Side-chain replacements in a nanobody directed at a DUF3501 family protein

The target was a DUF3501 family protein from Pseudomonadota, possibly a single domain of it.

Target sequence: MSKLSRDDLYSLEKYSELRPGFRAEVMQHKKNRVLQVGPNVTLHFEDRKTMQYQIQEMLRAEKIFDAAGIQDELDAYNPLIPDGTNWKATMMVEFPDIDERKVALGRLIGVEDKTYVQVEGFDKVYPIADEDLERDTEDKTSSVHFLRFELTAEMIAAVKKGANIAVGVEHEHYAHRVDAVAPAMRDSLAADLAAAS

Starting nanobody, numbered sequentially along the chain: QVQLQESGGGLVQAGGSLRLSCAASGRTEDLQLMGWFRQAPGKEREFVTAIILKYGAENYADSVKGRFTISRDNAKNTAYLQMNSLKPEDTAVYYCAGLASELFFKESRFRYWGQGTQVTVSS

Computed backbone of the complex, before any changes:
């Protein structure tokens, strides 16, 4: 999956015209990219379309129209687009009650490292976490993590042939599994991967 | 556009507590992330904490975790910083900051800034 360039983006004027339709398209697309794993963990699997939406919304809200400013946004979001051999996700750890959240985040140290994907017939794949952030907030109080799941060529080939995908968390204090993601989500995730041959 | 206004700064004894408020006005529907930065005399401005308004997800600098708590009241478009167990090292101008994106906590990404409020912690 290729990274975004300035030529891939709508101008502010064109985006203003297209925005209602583009947002509706993105929201429909995200239905197959967002997965709840237990009551408190949500994975947002990022791709080219979700990153273009983030960039275009940032440019609109901040009124960024100069070449250097646009390139700064591209540089910030492009690392979150899958490379063809991986899935990239934003992990949200959500507790509505602030007192409960404080206790839970202390218990869930390292939960991002215990998150996995599993292609049917293969071992679990654990992520490389938070590589694209500055690492100044990597301890127990963080509720947001950026995950990269690297797949082998054999796993990619299996997914392209229709293998199911499981997703889970196996932490001492938080253990949940989705045994098979819905077919539409499976197909959406398969599209991130480059064909094996 | 979004305008941010801090309040609640002042002088407090070491070990004490203080609560800062940041009221957002203008096009607040564009605001996705709110946070706090601080700048001590002769030092660079540093990240303190931020919250993603939609999800309530929080991030804290190591120097303040366990002592400071960010919260929000979306109905009032206001973020709060509760500062407990204050130390002389916490003396700084505290700036409220905001961003139209929910994915990044770097200072260079924040676009909306308040004027700052002084917090002075005496021994």

All structures and binding outcomes described here came from computed predictions, and none was measured.

The first variant, L103F/K106M, altered CDR3 of the binder. L103 had packed against target M51, Y77 and F146, whereas K106 had no stable partner. The variant was predicted to bind far less strongly than the starting design, which was retained. It could not be placed reliably on the target. A phenyl ring may have been too bulky for the space around L103, although the two replacements were not separated.

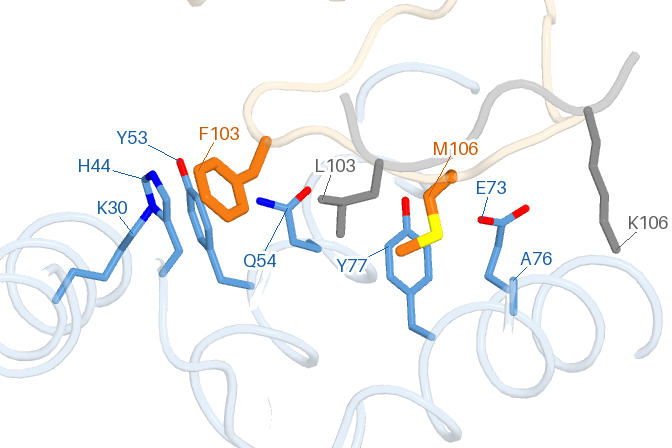
L103F/K106M laid onto the earlier pose near target Q54, A76 and Y77, with old side chains gray, new ones orange and target residues blue. Each close-up shows one of several predicted models, with close polar atoms joined by dashes; the text counts only contacts that most of the models share.

L99G removed a CDR3 side chain that had rested on target M58. The replacement greatly favored predicted binding, and this variant became the best design so far. G99 only grazed target E62, but the pose shifted: binder A100 now packed on E62 and hydrogen-bonded to it through the backbone, and binder F104 reached target F146. Contacts with target M51, M92 and Y77 were lost from binder L103, I52 and S101, respectively. Removing the leucine probably gave the loop room or flexibility to settle more favorably.

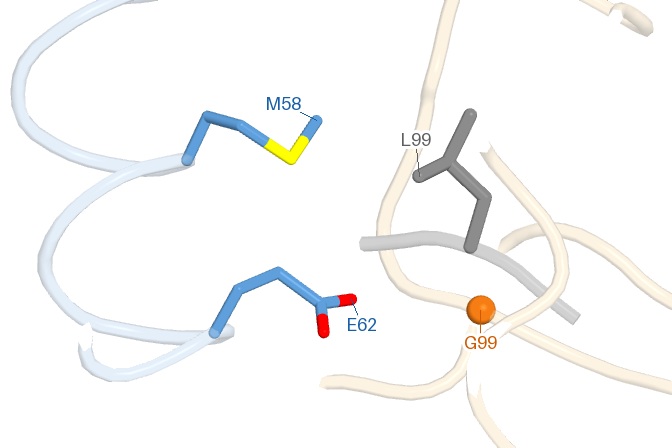
L99G beside target M58 and E62.

In CDR2, Y55S/G56N replaced a tyrosine lying against target H44 and M92 and a glycine at the fringe of target R101. Predicted binding was essentially preserved, and the L99G design was kept. S55 held M92 but not H44, N56 packed against R101, and binder A57 gained target V144. These gains may have offset the loss of the ring.

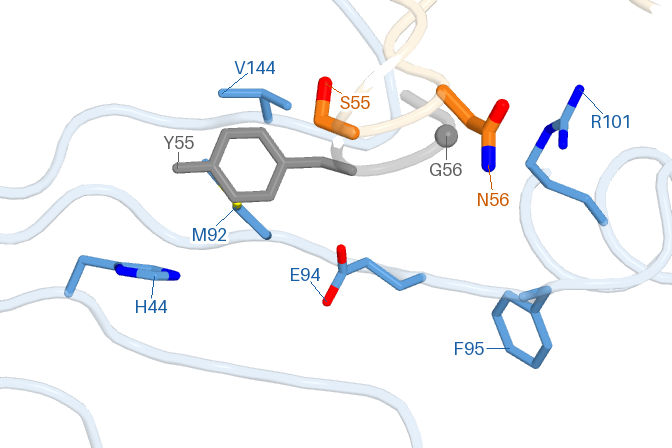
Y55S/G56N with target H44, M92 and R101.

F104L/R111K changed two CDR3 residues. F104 had contacted target A76, Y77, D139 and F146, and R111 had formed a salt bridge with target E62. Modelled engagement was impaired relative to the best design so far. L104 kept all but D139, while K111 still touched E62 but paired its charge with target E73. Despite added packing by binder L103, F105 and Y112, poorer filling at position 104 or the diverted salt bridge may have been costly.

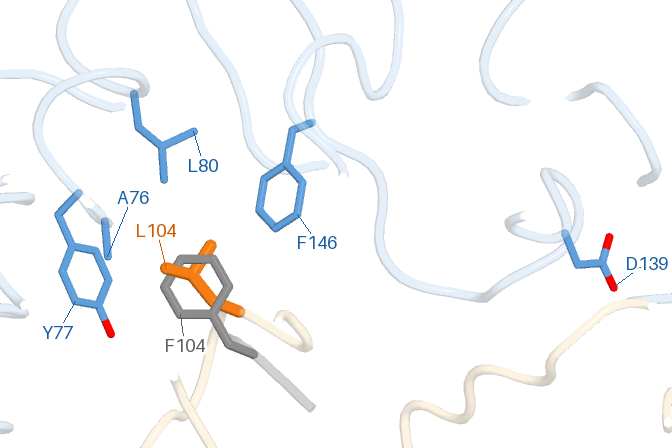
F104L among target A76, Y77, D139 and F146.

L103D/F105L affected the residues on either side of F104. L103 had packed on target Y77, and F105 had lain against target T141 with a backbone hydrogen bond to target D139. The pair was predicted to be strongly destabilizing for binding and was discarded. No dependable pose emerged. Burying a carboxylate among nonpolar side chains is generally expensive, which made L103D a plausible cause, but F105L could have contributed.

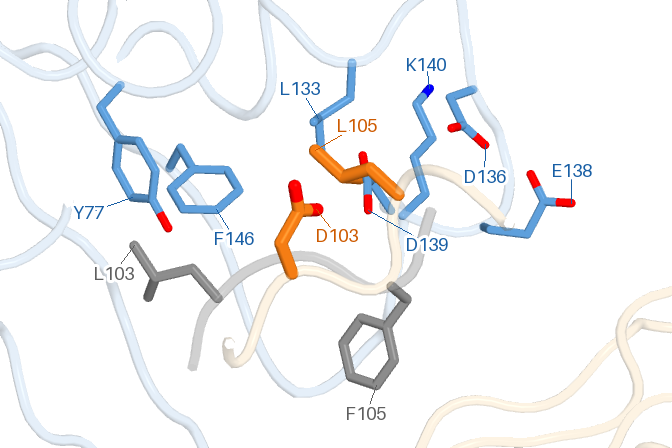
L103D/F105L laid onto the earlier pose near target Y77, D139 and F146.

R27H/F104Y combined a CDR1 replacement, where R27 had sat near the like charge of target K63, with a hydroxyl added to the ring that contacted target A76, Y77, D139 and F146. The variant was computed to bind much less strongly than the best design so far. H27 made no lasting contact. Y104 hydrogen-bonded to the backbone of target A76 and exchanged D139 for L133. Since relieving a repulsion would ordinarily help, the tyrosine was the likelier liability.

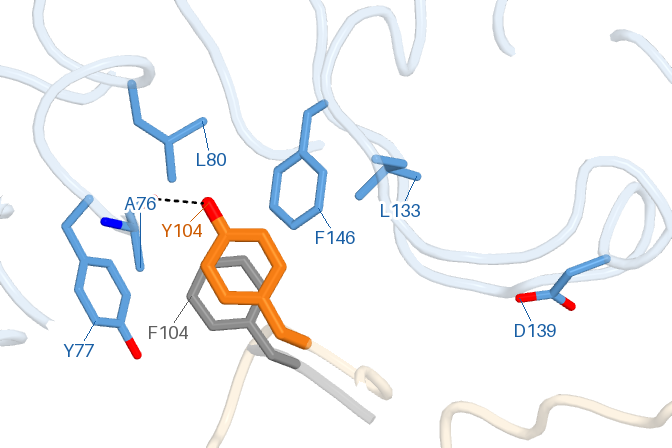
F104Y with target A76, Y77, L133 and F146.

E58Q/E102H replaced two binder glutamates. E58, in CDR2, had formed a salt bridge with target R101, and E102, in CDR3, had only brushed target Q54. Together the replacements disfavored predicted binding. Q58 still packed on R101 and made backbone hydrogen bonds with target S143, H102 packed on and hydrogen-bonded to Q54, and binder K65 bonded to target T141. These gains may not have repaid the lost salt bridge, or the histidine ring may have fitted poorly.

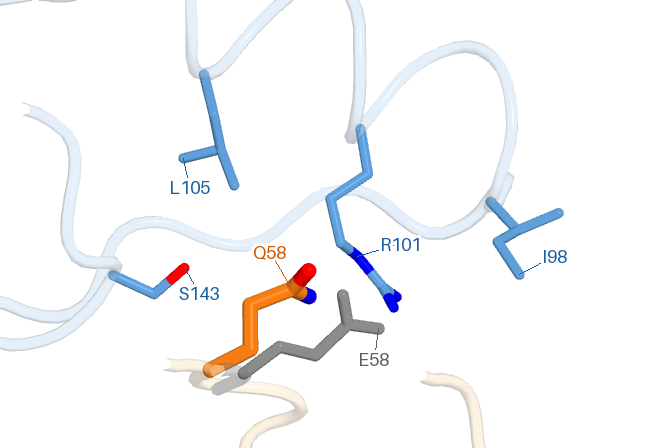
E58Q near target R101 and S143.

D30R reversed the charge of a CDR1 residue that had paired with target R60 and packed on target A61. Predicted binding was greatly diminished. R30 retained only A61, and the pose moved. Binder E58 left target R101 for K140, binder A100 lost its hydrogen bond to target E62, and binder D62 approached the like charge of target E134. Replacing attraction to R60 with repulsion probably dislodged an anchor for the wider interface.

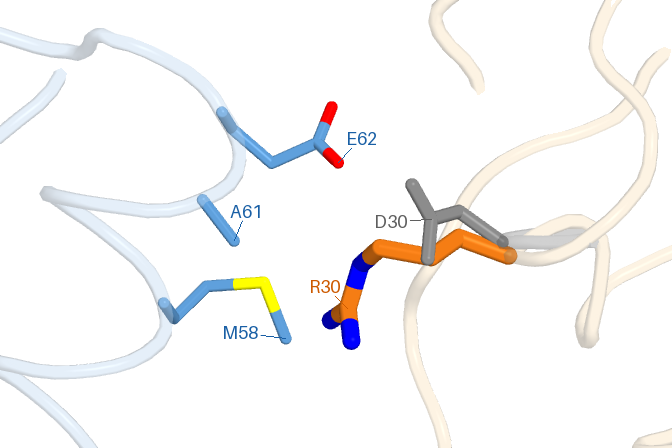
D30R near target M58, A61 and E62, with the old binder laid onto the new pose.

G99I/L103I placed isoleucines in CDR3, where the glycine had scarcely reached target E62 and the leucine had contacted target Y77. Engagement was expected to be severely impaired. I99 packed on target M58, as the original leucine had, and binder A100 no longer packed on E62. I103 touched target Q54, Y77, L80 and F146. The broader contact did not rescue the variant, possibly because bulk at position 99 undid the benefit of glycine.

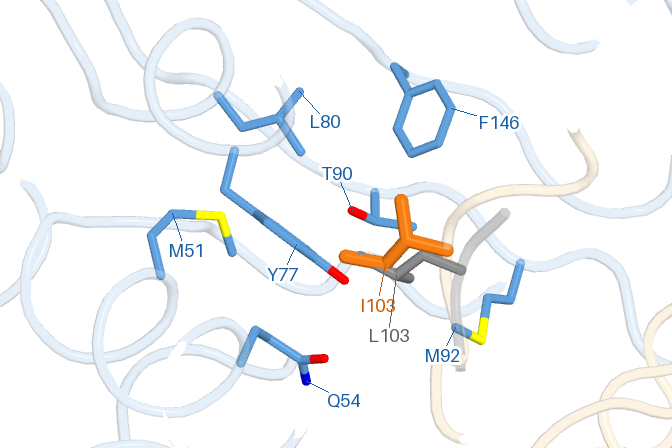
L103I among target Q54, Y77, L80 and F146.

G99Y/R111H altered two residues facing target E62, the glycine that lightly touched it and the arginine that formed a salt bridge with it. The prediction was a large destabilization of binding, and the L99G design again remained. The complex could not be modelled with confidence. Tyrosine may have crowded the loop, and a shorter, mostly uncharged histidine would be a poor partner for E62.

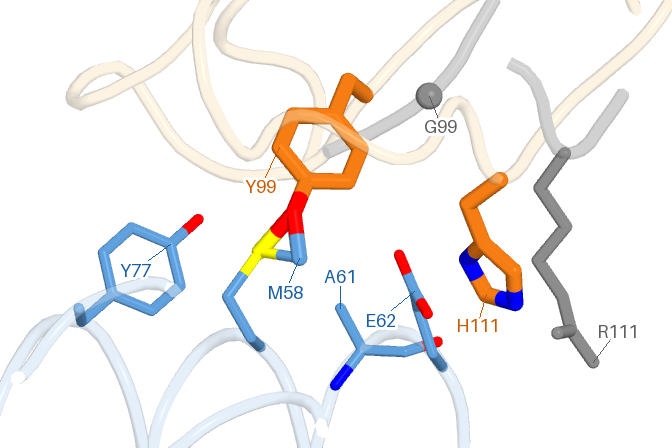
G99Y/R111H near target M58, A61 and E62.

F104Y was next made alone, on the binder ring that packed against target A76, Y77, D139 and F146. This variant was predicted to bind far less strongly than the best design so far. Y104 again hydrogen-bonded to the A76 backbone and lost D139. The tyrosine was thus sufficient for a large decline without R27H. Its hydroxyl probably cost more in crowding or lost hydration than the hydrogen bond returned.

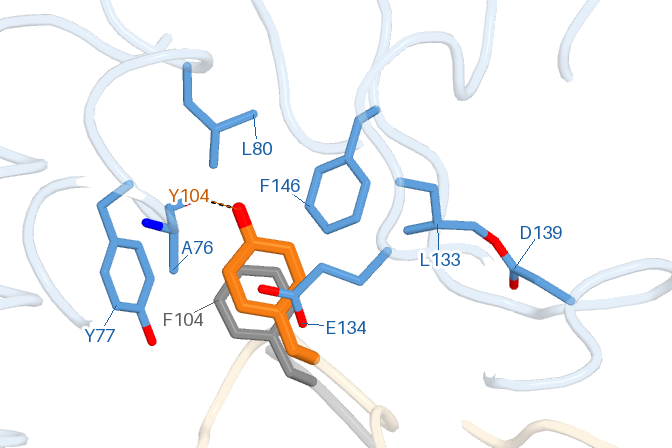
F104Y with target A76, Y77, D139 and F146.

A57T enlarged a CDR2 residue that had packed on target S143. It had a roughly neutral influence on predicted binding and was not carried forward. T57 touched target M92, S143 and V144, and binder E58 gained a backbone hydrogen bond with S143. The site evidently had room for a branched side chain, although the added contacts brought no clear benefit.

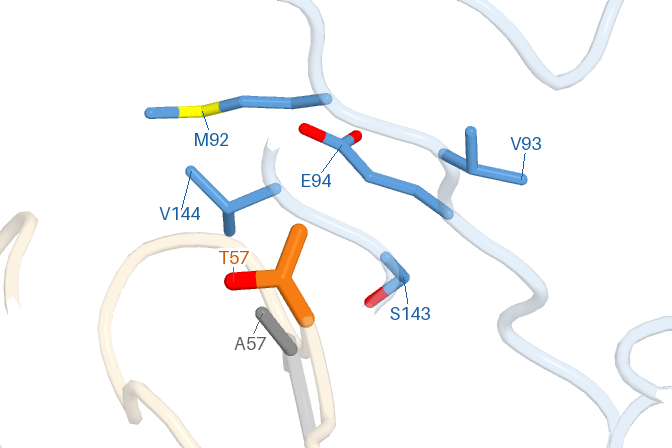
A57T against target M92, S143 and V144.

D30S/A100V replaced the binder aspartate that had engaged target R60 and A61, and the alanine that had packed on and hydrogen-bonded to target E62. Modelled binding was sharply diminished. S30 had no persistent contact, while V100 packed on target M58, A61 and E62 without the backbone hydrogen bond. Nonpolar contact apparently could not substitute for the two polar interactions, whose separate contributions remained unknown.

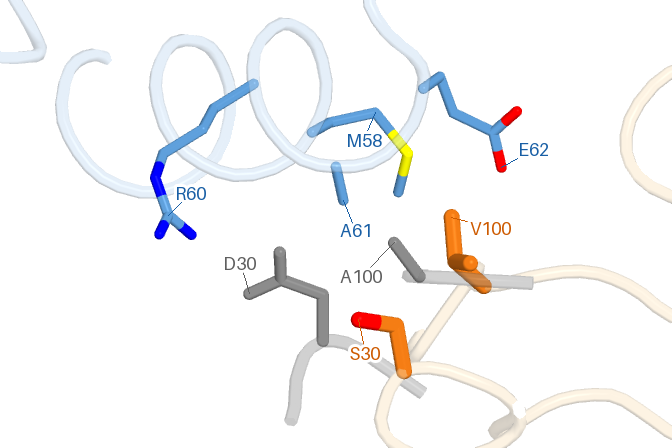
D30S/A100V near target M58, R60, A61 and E62.

Y55L put an aliphatic side chain in place of the CDR2 ring lying on target H44 and M92. Engagement was predicted to be impaired. L55 kept only M92, and binder D62 came near the like charge of target D139. The loss of H44 may have mattered, but Y55S/G56N had lost it too without a decline, perhaps through compensation by N56 or because serine fitted more easily.

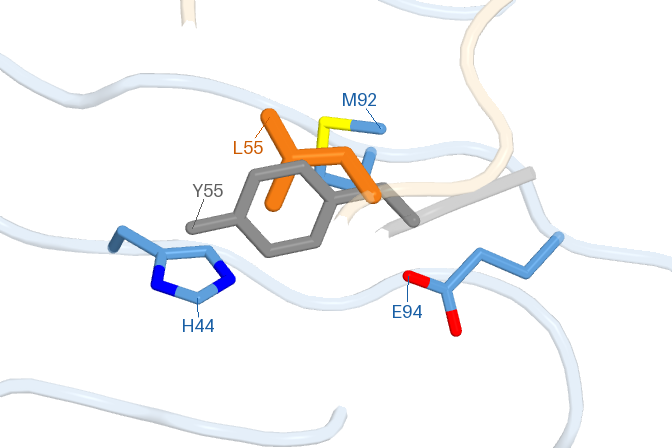
Y55L beside target H44 and M92.

E58T/E102N returned to the binder glutamates that formed a salt bridge with target R101 and lightly touched target Q54. The pair was predicted to stabilize binding and, added to L99G, became the best design so far. T58 made backbone hydrogen bonds with target S143, and N102 hydrogen-bonded to Q54. Binder F47, N59 and Y60 gained packing on target K140, S142 and L105, respectively. The salt bridge was therefore dispensable in this setting. Since E58Q/E102H had made similar hydrogen bonds, the smaller side chains may have allowed a closer fit, with threonine also suiting an extended backbone.

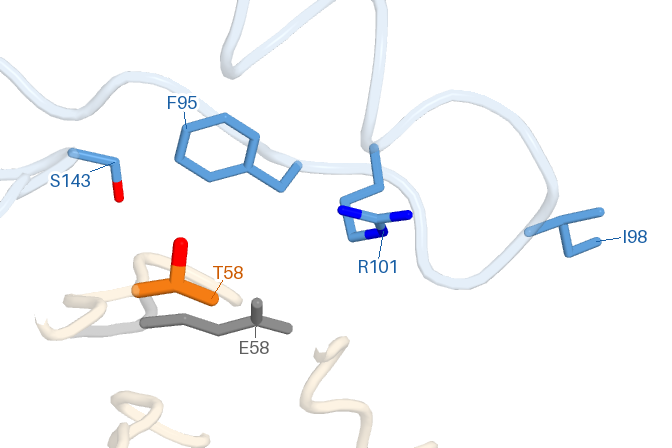
E58T near target R101 and S143.

T58E/R109K restored the glutamate where threonine had bonded to target S143, and shortened the CDR3 arginine that bridged to target E73 and E134. The variant was computed to bind much less strongly than the best design so far. E58 regained its salt bridge with target R101, but the bond between its backbone and that of S143 was lost, as was the packing of binder Y60 on target L105. K109 kept only E73. This was consistent with a preference for threonine at position 58, though the lysine may have shared the cost.

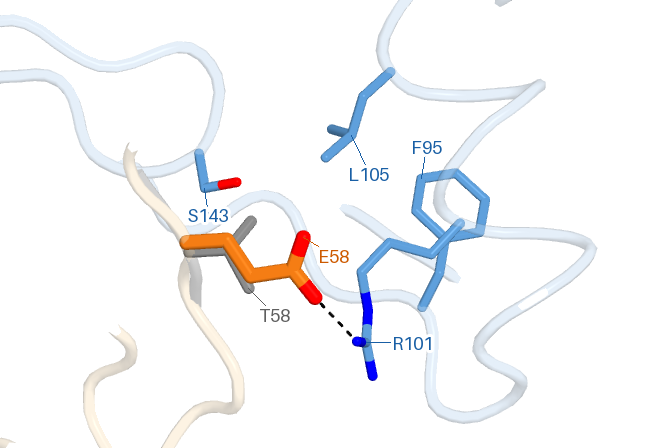
T58E near target R101, L105 and S143.

A57V/S108D replaced a CDR2 alanine, by now only loosely touching target M92, S143 and V144, and a CDR3 serine that grazed target E134. The replacements favored predicted binding and were retained. V57 packed on all three of its neighbors, and binder T58 and L103 gained target R101 and Q54, respectively. D108 had no stable contact, and binder K106 and R109 both lost E134. Nonpolar filling by valine was a plausible source of the gain, but it was not isolated, and threonine had made the same contacts without benefit in an earlier background.

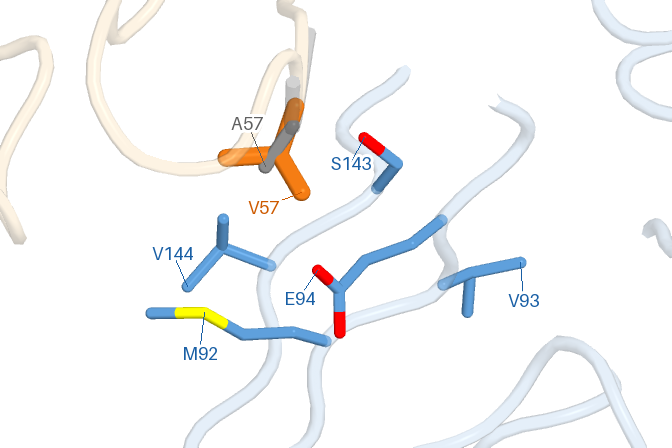
A57V against target M92, S143 and V144.

This variant was the best design overall. It carried A57V/E58T/L99G/E102N/S108D and was predicted to bind far more strongly than the starting nanobody, with a confidently modelled interface.

Final sequence: QVQLQESGGGLVQAGGSLRLSCAASGRTEDLQLMGWFRQAPGKEREFVTAIILKYGVTNYADSVKGRFTISRDNAKNTAYLQMNSLKPEDTAVYYCAGGASNLFFKEDRFRYWGQGTQVTVSS

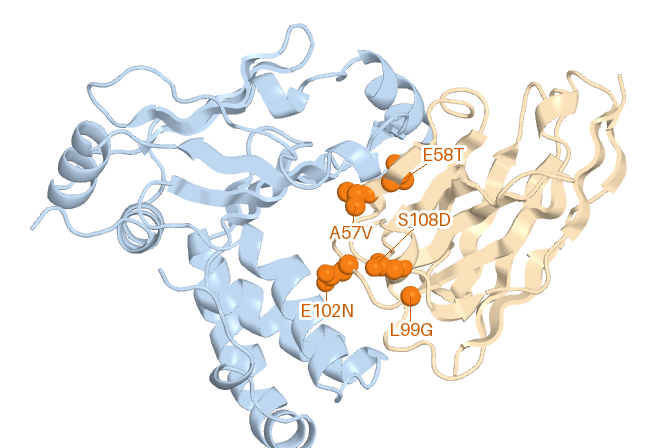
The final complex, with the target pale blue, the binder pale orange and side chains that differ from the start as orange spheres.

On the target's helical face, the predictions favored an acidic residue at binder position 30 opposite target R60, and glycine at 99, with A100 bonding through its backbone to target E62. Binder L103 and F104 supplied nonpolar packing around target Y77 and F146, and binder R109 and R111 paired with target E73 and E62. Every variant altering these four residues fared worse, although only position 104 was tested alone.

Along target residues 140 to 144, the predictions favored backbone pairing by CDR2 and the adjoining framework, with compact, branched side chains at binder positions 57 and 58. Binder Y55 covered target H44 and M92, and a small amide at binder position 102 suited target Q54. The preferences at 57, 58 and 102 rested on paired replacements. The predictions argued most directly against a positive charge at binder position 30, bulk at 99, a hydroxyl on the ring at 104 and leucine at 55, and less certainly against an aromatic or acidic residue at 103.